User: The target is the molybdopterin synthase catalytic subunit from a Phycisphaerae bacterium.

Target sequence: MTIEPVIDVGLERRPVMLLTRAHSAGAGAECSFLGITRPEEHPEHGELICLEYEAHEPMAQQELRSIAEFAAERWSLLSVRLHHALGRVPVGQASVVIQVHSRHRAESFEACRWLIDELKSRVPIWKQECWERSSSWKSGVPLQTTPDSTDCQT

Starting nanobody, numbered sequentially: QVQLVESGGGLVQAGGSLRLSCAASGITFSIGKMGWYRQAPGKERELVAGIIIVTGSTYYADSVKGRFTISRDNAKNTVYLQMNSLKPEDTAVYYCAANDLSDGYKTYWGQGTQVTVSS

Co-folded model of the target and the binder:
Amino acid sequence: MTIEPVIDVGLERRPVMLLTRAHSAGAGAECSFLGITRPEEHPEHGELICLEYEAHEPMAQQELRSIAEFAAERWSLLSVRLHHALGRVPVGQASVVIQVHSRHRAESFEACRWLIDELKSRVPIWKQECWERSSSWKSGVPLQTTPDSTDCQT
Amino acid sequence: QVQLVESGGGLVQAGGSLRLSCAASGITFSIGKMGWYRQAPGKERELVAGIIIVTGSTYYADSVKGRFTISRDNAKNTVYLQMNSLKPEDTAVYYCAANDLSDGYKTYWGQGTQVTVSS
Repeated sequence: MTIEPVIDVGLERRPVMLLTRAHSAGAGAECSFLGITRPEEHPEHGELICLEYEAHEPMAQQELRSIAEFAAERWSLLSVRLHHALGRVPVGQASVVIQVHSRHRAESFEACRWLIDELKSRVPIWKQECWERSSSWKSGVPLQTTPDSTDCQT
Repeated sequence: QVQLVESGGGLVQAGGSLRLSCAASGITFSIGKMGWYRQAPGKERELVAGIIIVTGSTYYADSVKGRFTISRDNAKNTVYLQMNSLKPEDTAVYYCAANDLSDGYKTYWGQGTQVTVSS
């Protein structure tokens, strides 16, 4: 009898996606979360094109595994998949995916909610906004009137 | 909702030291990370150092590891960047950044402080 949960964590150089029904023998529940780039409009910069994510990758990978392993133990999960995108994530695409499997639904809901909160608070991932008309960073001139901008090419 | 004010920049000779400060004000209870970016003229900005508020864990770009140290005040509204053994390549505008957990990684930026390292 195996008691080891399946832990799948990673950083992806592309937008992330749900896996089509991952197999966890004995699972009675799956809870999934996708963090999706919302459309937004800025009065000066136009429409949001993408979000760009960067990380301190060795620590981010370590922290992703740590929170996944903690959740698997705390809620007796059968599996935890936790992936975050790096680089550009266009509007409508996902930057983070969480998929958990458990025997019963309560553990899946609780673990999935806890995992996204811990990811955002503990994992060294930063995002920048890329707008239609970005004026920051491209020429080494800092943006003076908007809080952040990275020119985003689609 | 969050305002960041940097200080401590200036002109220094190679091999010297500077200490940058970043004070956060406004609605700061939901800040989860703080850090420092820099941007040299004509270059893309780069993450220099960061600190995770809840754990106190710190991380650094390879180019500054061993020379720069990020720390925070016990009041946790202020972070510092101690920059030692400065090189001309460290010349840049340094920006404080903080992320807001309540709005999914929303990043707030300071106005920047110039650091110039002369040969």

Model: All structures and binding outcomes here are computed predictions, not measurements.

User: The first variant makes A97→W and L101→N in CDR3. A97 rests against target W126, and L101 against target K120 and S121. Is predicted binding up, down or flat?

Model: Down. W97 still meets target W126, but N101 keeps only S121. Binder Y37 gains a hydrogen bond to W126 while Y59 loses one. The large indole may disturb this neighborhood, though either change could be responsible.

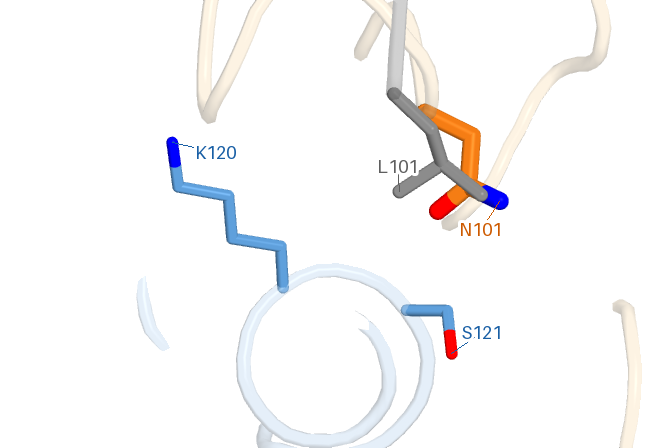
L101→N beside target K120 and S121, with the old side chain gray, the new one orange and target residues blue. These views use one predicted model apiece and draw its polar contacts as dashes; the text follows the consensus of the predictions, so the two can differ.

User: Next come K33→R in CDR1, T55→F in CDR2 and A97→L. K33 hydrogen-bonds to the target's K120 backbone and, like A97, touches W126; T55 contacts target R122. Better, worse or a tie?

Model: Predicted to be far worse, with no reliable placement on the target. All three side chains grow, so crowding is plausible.

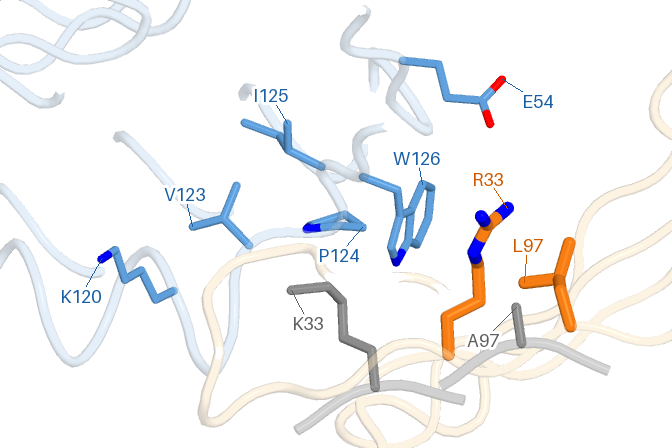
K33→R and A97→L near target K120, I125 and W126.

User: Are G32→S, N99→M and Y105→W tolerated without loss of affinity? G32 grazes target S121, N99 contacts target W126, and Y105 lies against target K120 and K127.

Model: Yes, and predicted affinity even improves, making this the parent sequence. The binder shifts: S32 hydrogen-bonds to the target's K120 backbone, M99 meets W126 and K127, and W105 contacts L119 and K120 while bonding to K127 through its backbone. Binder K33 trades its K120 bond for one to the I125 backbone. The larger nonpolar surfaces may help, but no single change can take the credit.

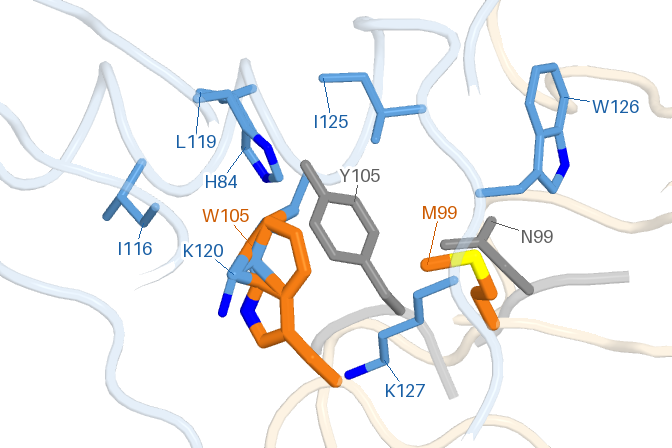
Y105→W and N99→M near target L119, K120, W126 and K127.

User: With I51→L, T58→S and L101→P, is binding tightened or loosened? In CDR2, I51 skims target W126 and T58 skims M59; L101 contacts target K120 and S121.

Model: Loosened, by the look of the prediction. L51 and S58 remain marginal, and P101 keeps only target K120. Proline may constrain CDR3 awkwardly, although the contacts explain little.

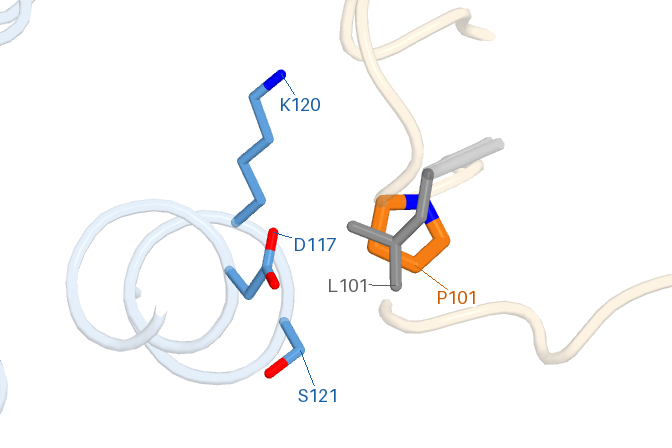
L101→P beside target D117, K120 and S121.

User: Would S32→V, V54→I and T107→W compromise the binder's hold? S32 bonds to the target's K120 backbone and touches S121. V54 brushes target S121 and R122, and T107 brushes K127 and E129.

Model: Yes, probably severely: no dependable binding arrangement is predicted. Each replacement is bulkier, and these positions may have little spare room.

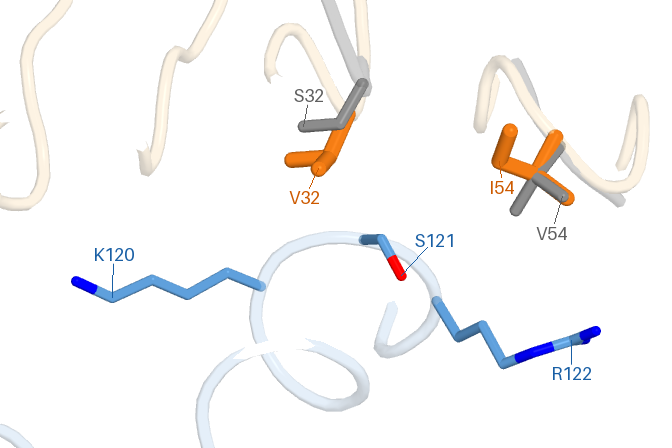
S32→V and V54→I laid onto the parent's pose, near target K120, S121 and R122.

User: Consider T28→I, F29→S and S32→G in CDR1. Of the old residues, only S32 steadily contacts the target, at K120 and S121. Up, down or flat?

Model: About flat in the prediction, so the parent sequence stays. I28 and S29 make no lasting contact, and G32 only grazes target S121. Binder K33 regains its bond to the target's K120 backbone, perhaps making up for the serine's.

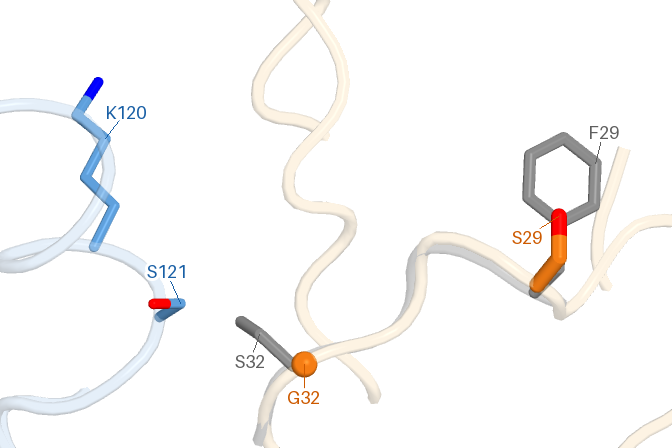
S32→G and F29→S, shown with target K120 and S121.

User: How would you tag T58→N, Y59→P and G104→L: better, worse or tie? T58 skims target M59, Y59 lies against target H56 and W126, and G104 grazes target K127.

Model: Worse, as modelled. N58 drifts out of contact, while P59 keeps both partners. L104 reaches target K120 and bonds to K127 through its backbone, but binder W105 loses K120, S32 loses S121 and L47 loses E54. Proline may also distort the binder strand by removing a backbone NH.

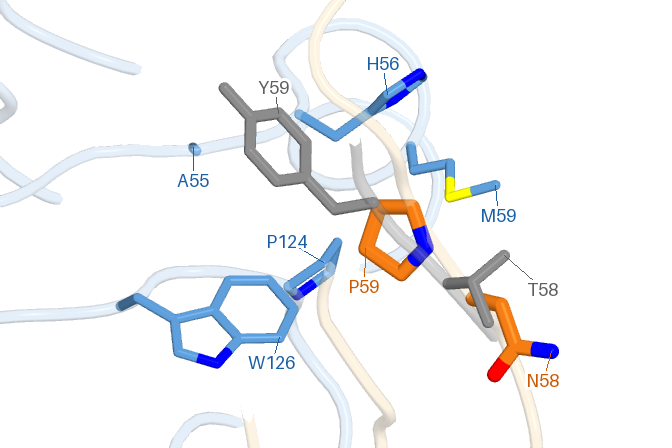
Y59→P and T58→N near target H56, M59 and W126.

User: Can K33→R, V54→M and L101→I be made without losing affinity? K33 bonds to the backbone of target V123 and I125. V54 brushes target S121 and R122, and L101 contacts K120 and S121.

Model: No, much of the predicted affinity is lost. R33 keeps both bonds and adds target K120 and W126, M54 meets S121, and I101 retains only K120. However, the binder moves, and its S32 loses both partners. Both R33 variants fare badly, suggesting that arginine fits poorly despite its extra bonding, though it never appears alone.

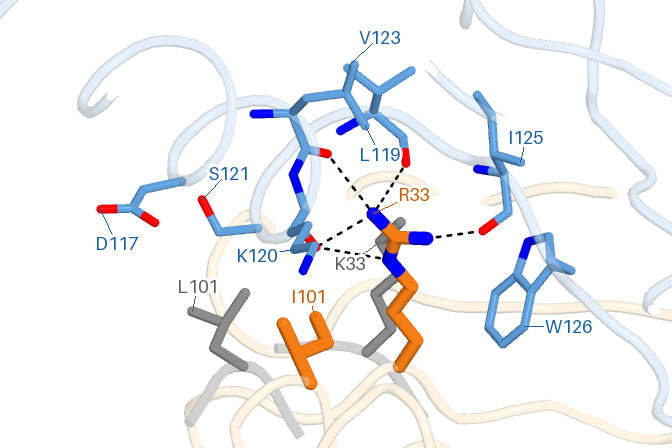
K33→R and L101→I near target K120, V123, I125 and W126.

User: Do I52→Y, L101→W and T107→Y tighten or loosen binding? I52 sits against target R122, P124 and W126, L101 against K120 and S121, and T107 lightly touches K127 and E129.

Model: They appear to loosen it greatly, leaving no trustworthy predicted complex. Tyrosine may be too large for the niche at binder position 52. This is also another poor result with an aromatic at 107.

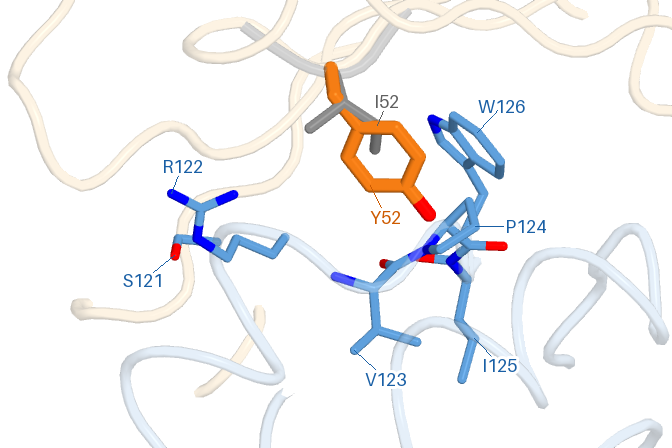
I52→Y laid onto the parent's pose, near target R122, P124 and W126.

User: Would G50→K, I52→A and W105→L weaken the hold? G50 grazes target W126, and I52 contacts R122, P124 and W126. W105 meets target L119 and K120, with a backbone bond to K127.

Model: Very likely, and by a lot; the prediction finds no convincing way to dock. Lysine may crowd target W126, while the other two changes remove nonpolar surface.

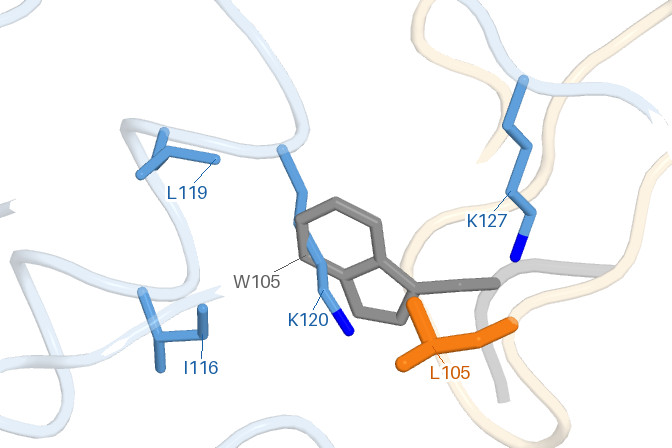
W105→L laid onto the parent's pose, near target L119, K120 and K127.

User: Now take S57→E and Y59→W in CDR2. S57 skims target M59, and Y59 contacts H56 and W126. Does binding go up, down or stay flat?

Model: Down, as computed. W59 adds target A55, and the shifted binder gains backbone bonds to K127 and E129, but its W105 loses K120. E57 lands near target E63, so repulsion between the acids may outweigh the gains.

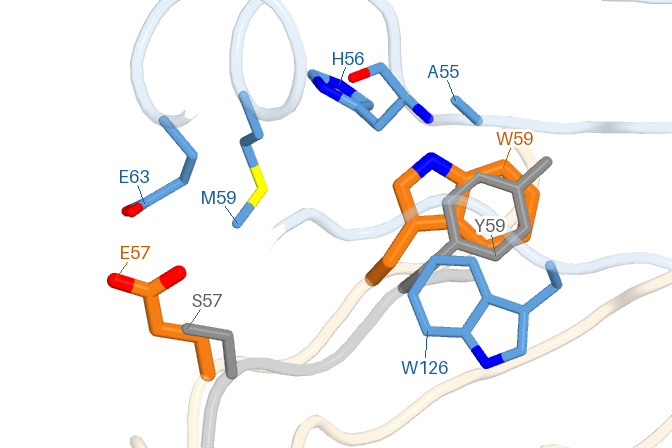
Y59→W and S57→E near target A55, H56, E63 and W126.

User: Are S32→A, I52→V and M99→N better, worse or a tie? S32 engages target K120 and S121, I52 contacts R122, P124 and W126, and M99 lies against W126 and K127.

Model: Better in the prediction, and this becomes the parent sequence. A32 has no steady contact and N99 only brushes its partners, but V52 keeps all three. The binder resettles, and its K33 bonds to the target's K120 backbone again. Smaller side chains may permit better seating, though the contacts don't clearly explain the gain.

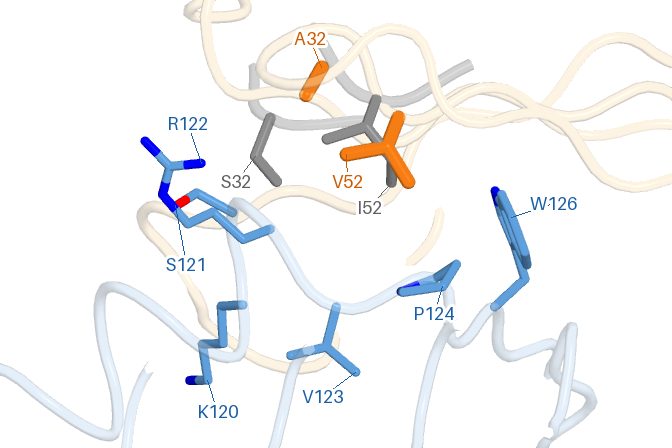
I52→V and S32→A near target K120, R122, P124 and W126.

User: Are N99→M and L101→F tolerated without loss of affinity? N99 lightly touches target W126 and K127, and L101 now contacts target K120.

Model: Yes, predicted affinity rises, and both changes enter the parent sequence. With another shift, M99 lies against target W126 and K127, while F101 has no stable contact. Methionine plausibly suits the indole and the lysine's hydrocarbon stem, but the previous variant improved without it, and F101 could act through loop shape.

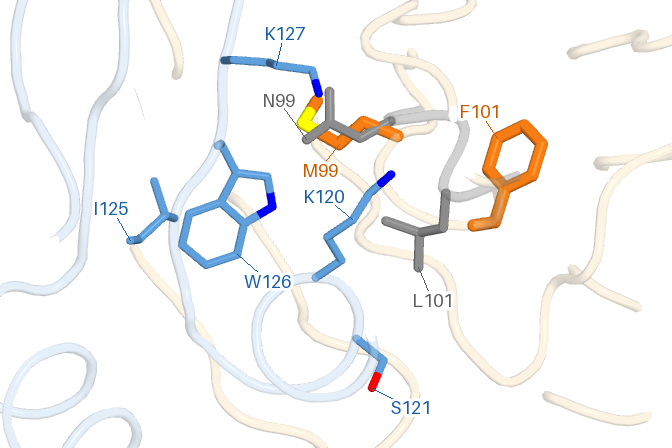
N99→M and L101→F, shown with target K120, W126 and K127.

User: Is binding tightened or loosened by G35→R, V54→P and T58→R? G35 grazes target W126, V54 now rests on S121 and R122, and T58 skims H56 and M59.

Model: Greatly loosened, it seems, with no credible complex predicted. R35 may lack room beside target W126, and proline may bend CDR2 unfavorably.

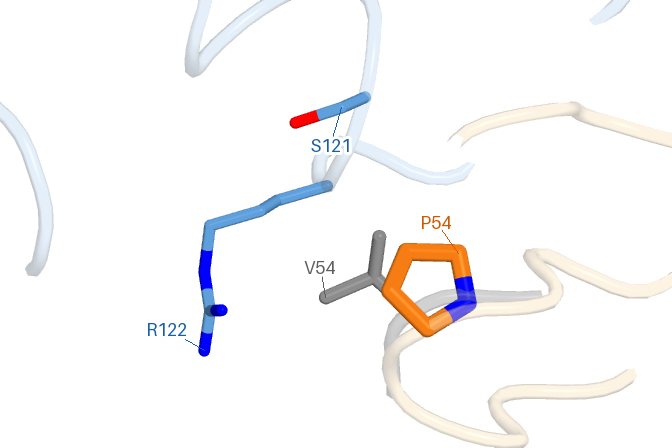
V54→P laid onto the parent's pose, near target S121 and R122.

User: Would M99→R and W105→R compromise the hold? M99 contacts target W126 and K127, and W105's backbone bonds to K127.

Model: Yes, the predicted loss is large, and the binder's placement becomes uncertain. Two added positive charges near target K127 probably cause repulsion where nonpolar side chains had fitted.

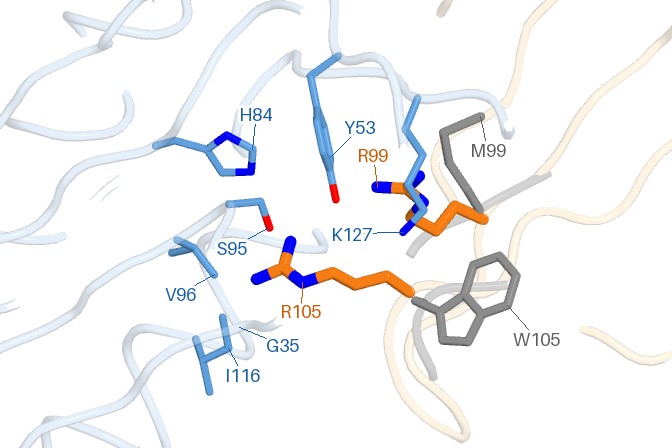
W105→R and M99→R laid onto the parent's pose, near target H84, I116 and K127.

User: Which design is best overall?

Model: The one carrying G32→A, I52→V, N99→M, L101→F and Y105→W. It is predicted to bind far better than the start, with a confidently modelled interface.

Final sequence: QVQLVESGGGLVQAGGSLRLSCAASGITFSIAKMGWYRQAPGKERELVAGIVIVTGSTYYADSVKGRFTISRDNAKNTVYLQMNSLKPEDTAVYYCAAMDFSDGWKTYWGQGTQVTVSS

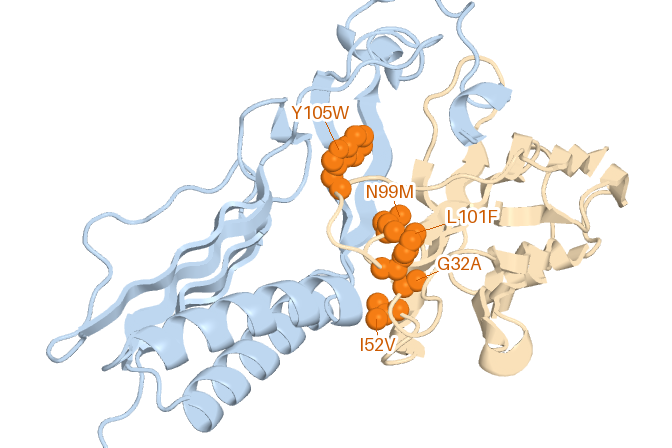
The final complex, with the target pale blue, the binder pale orange and side chains that differ from the start as orange spheres.

User: What does this target want from a binder?

Model: The predictions favor hydrogen bonds along the target's K120–Q128 stretch and nonpolar cover around W126. Binder K33 bonds to the backbone of target K120, V123 and I125, while M34, Y37, R45 and W105 bond along W126–Q128. Binder L47, V52, Y59 and M99 surround target W126. In CDR3, D100 forms a salt bridge with target K127, and the backbone of residues 102–104 bonds to K120.

On the binder, they favor a small residue at 32, lysine at 33, a modest branched side chain at 52, valine at 54, tyrosine at 59, an uncharged residue such as methionine at 99, and tryptophan at 105. Phenylalanine is accommodated at 101 without steady target contact.

They disfavor extra bulk at 35, 50, 97 and 107, arginine at 33, 99 or 105, proline at 54, 59 or 101, and an acid at 57 near target E63. Because changes always come in groups, each preference remains an inference.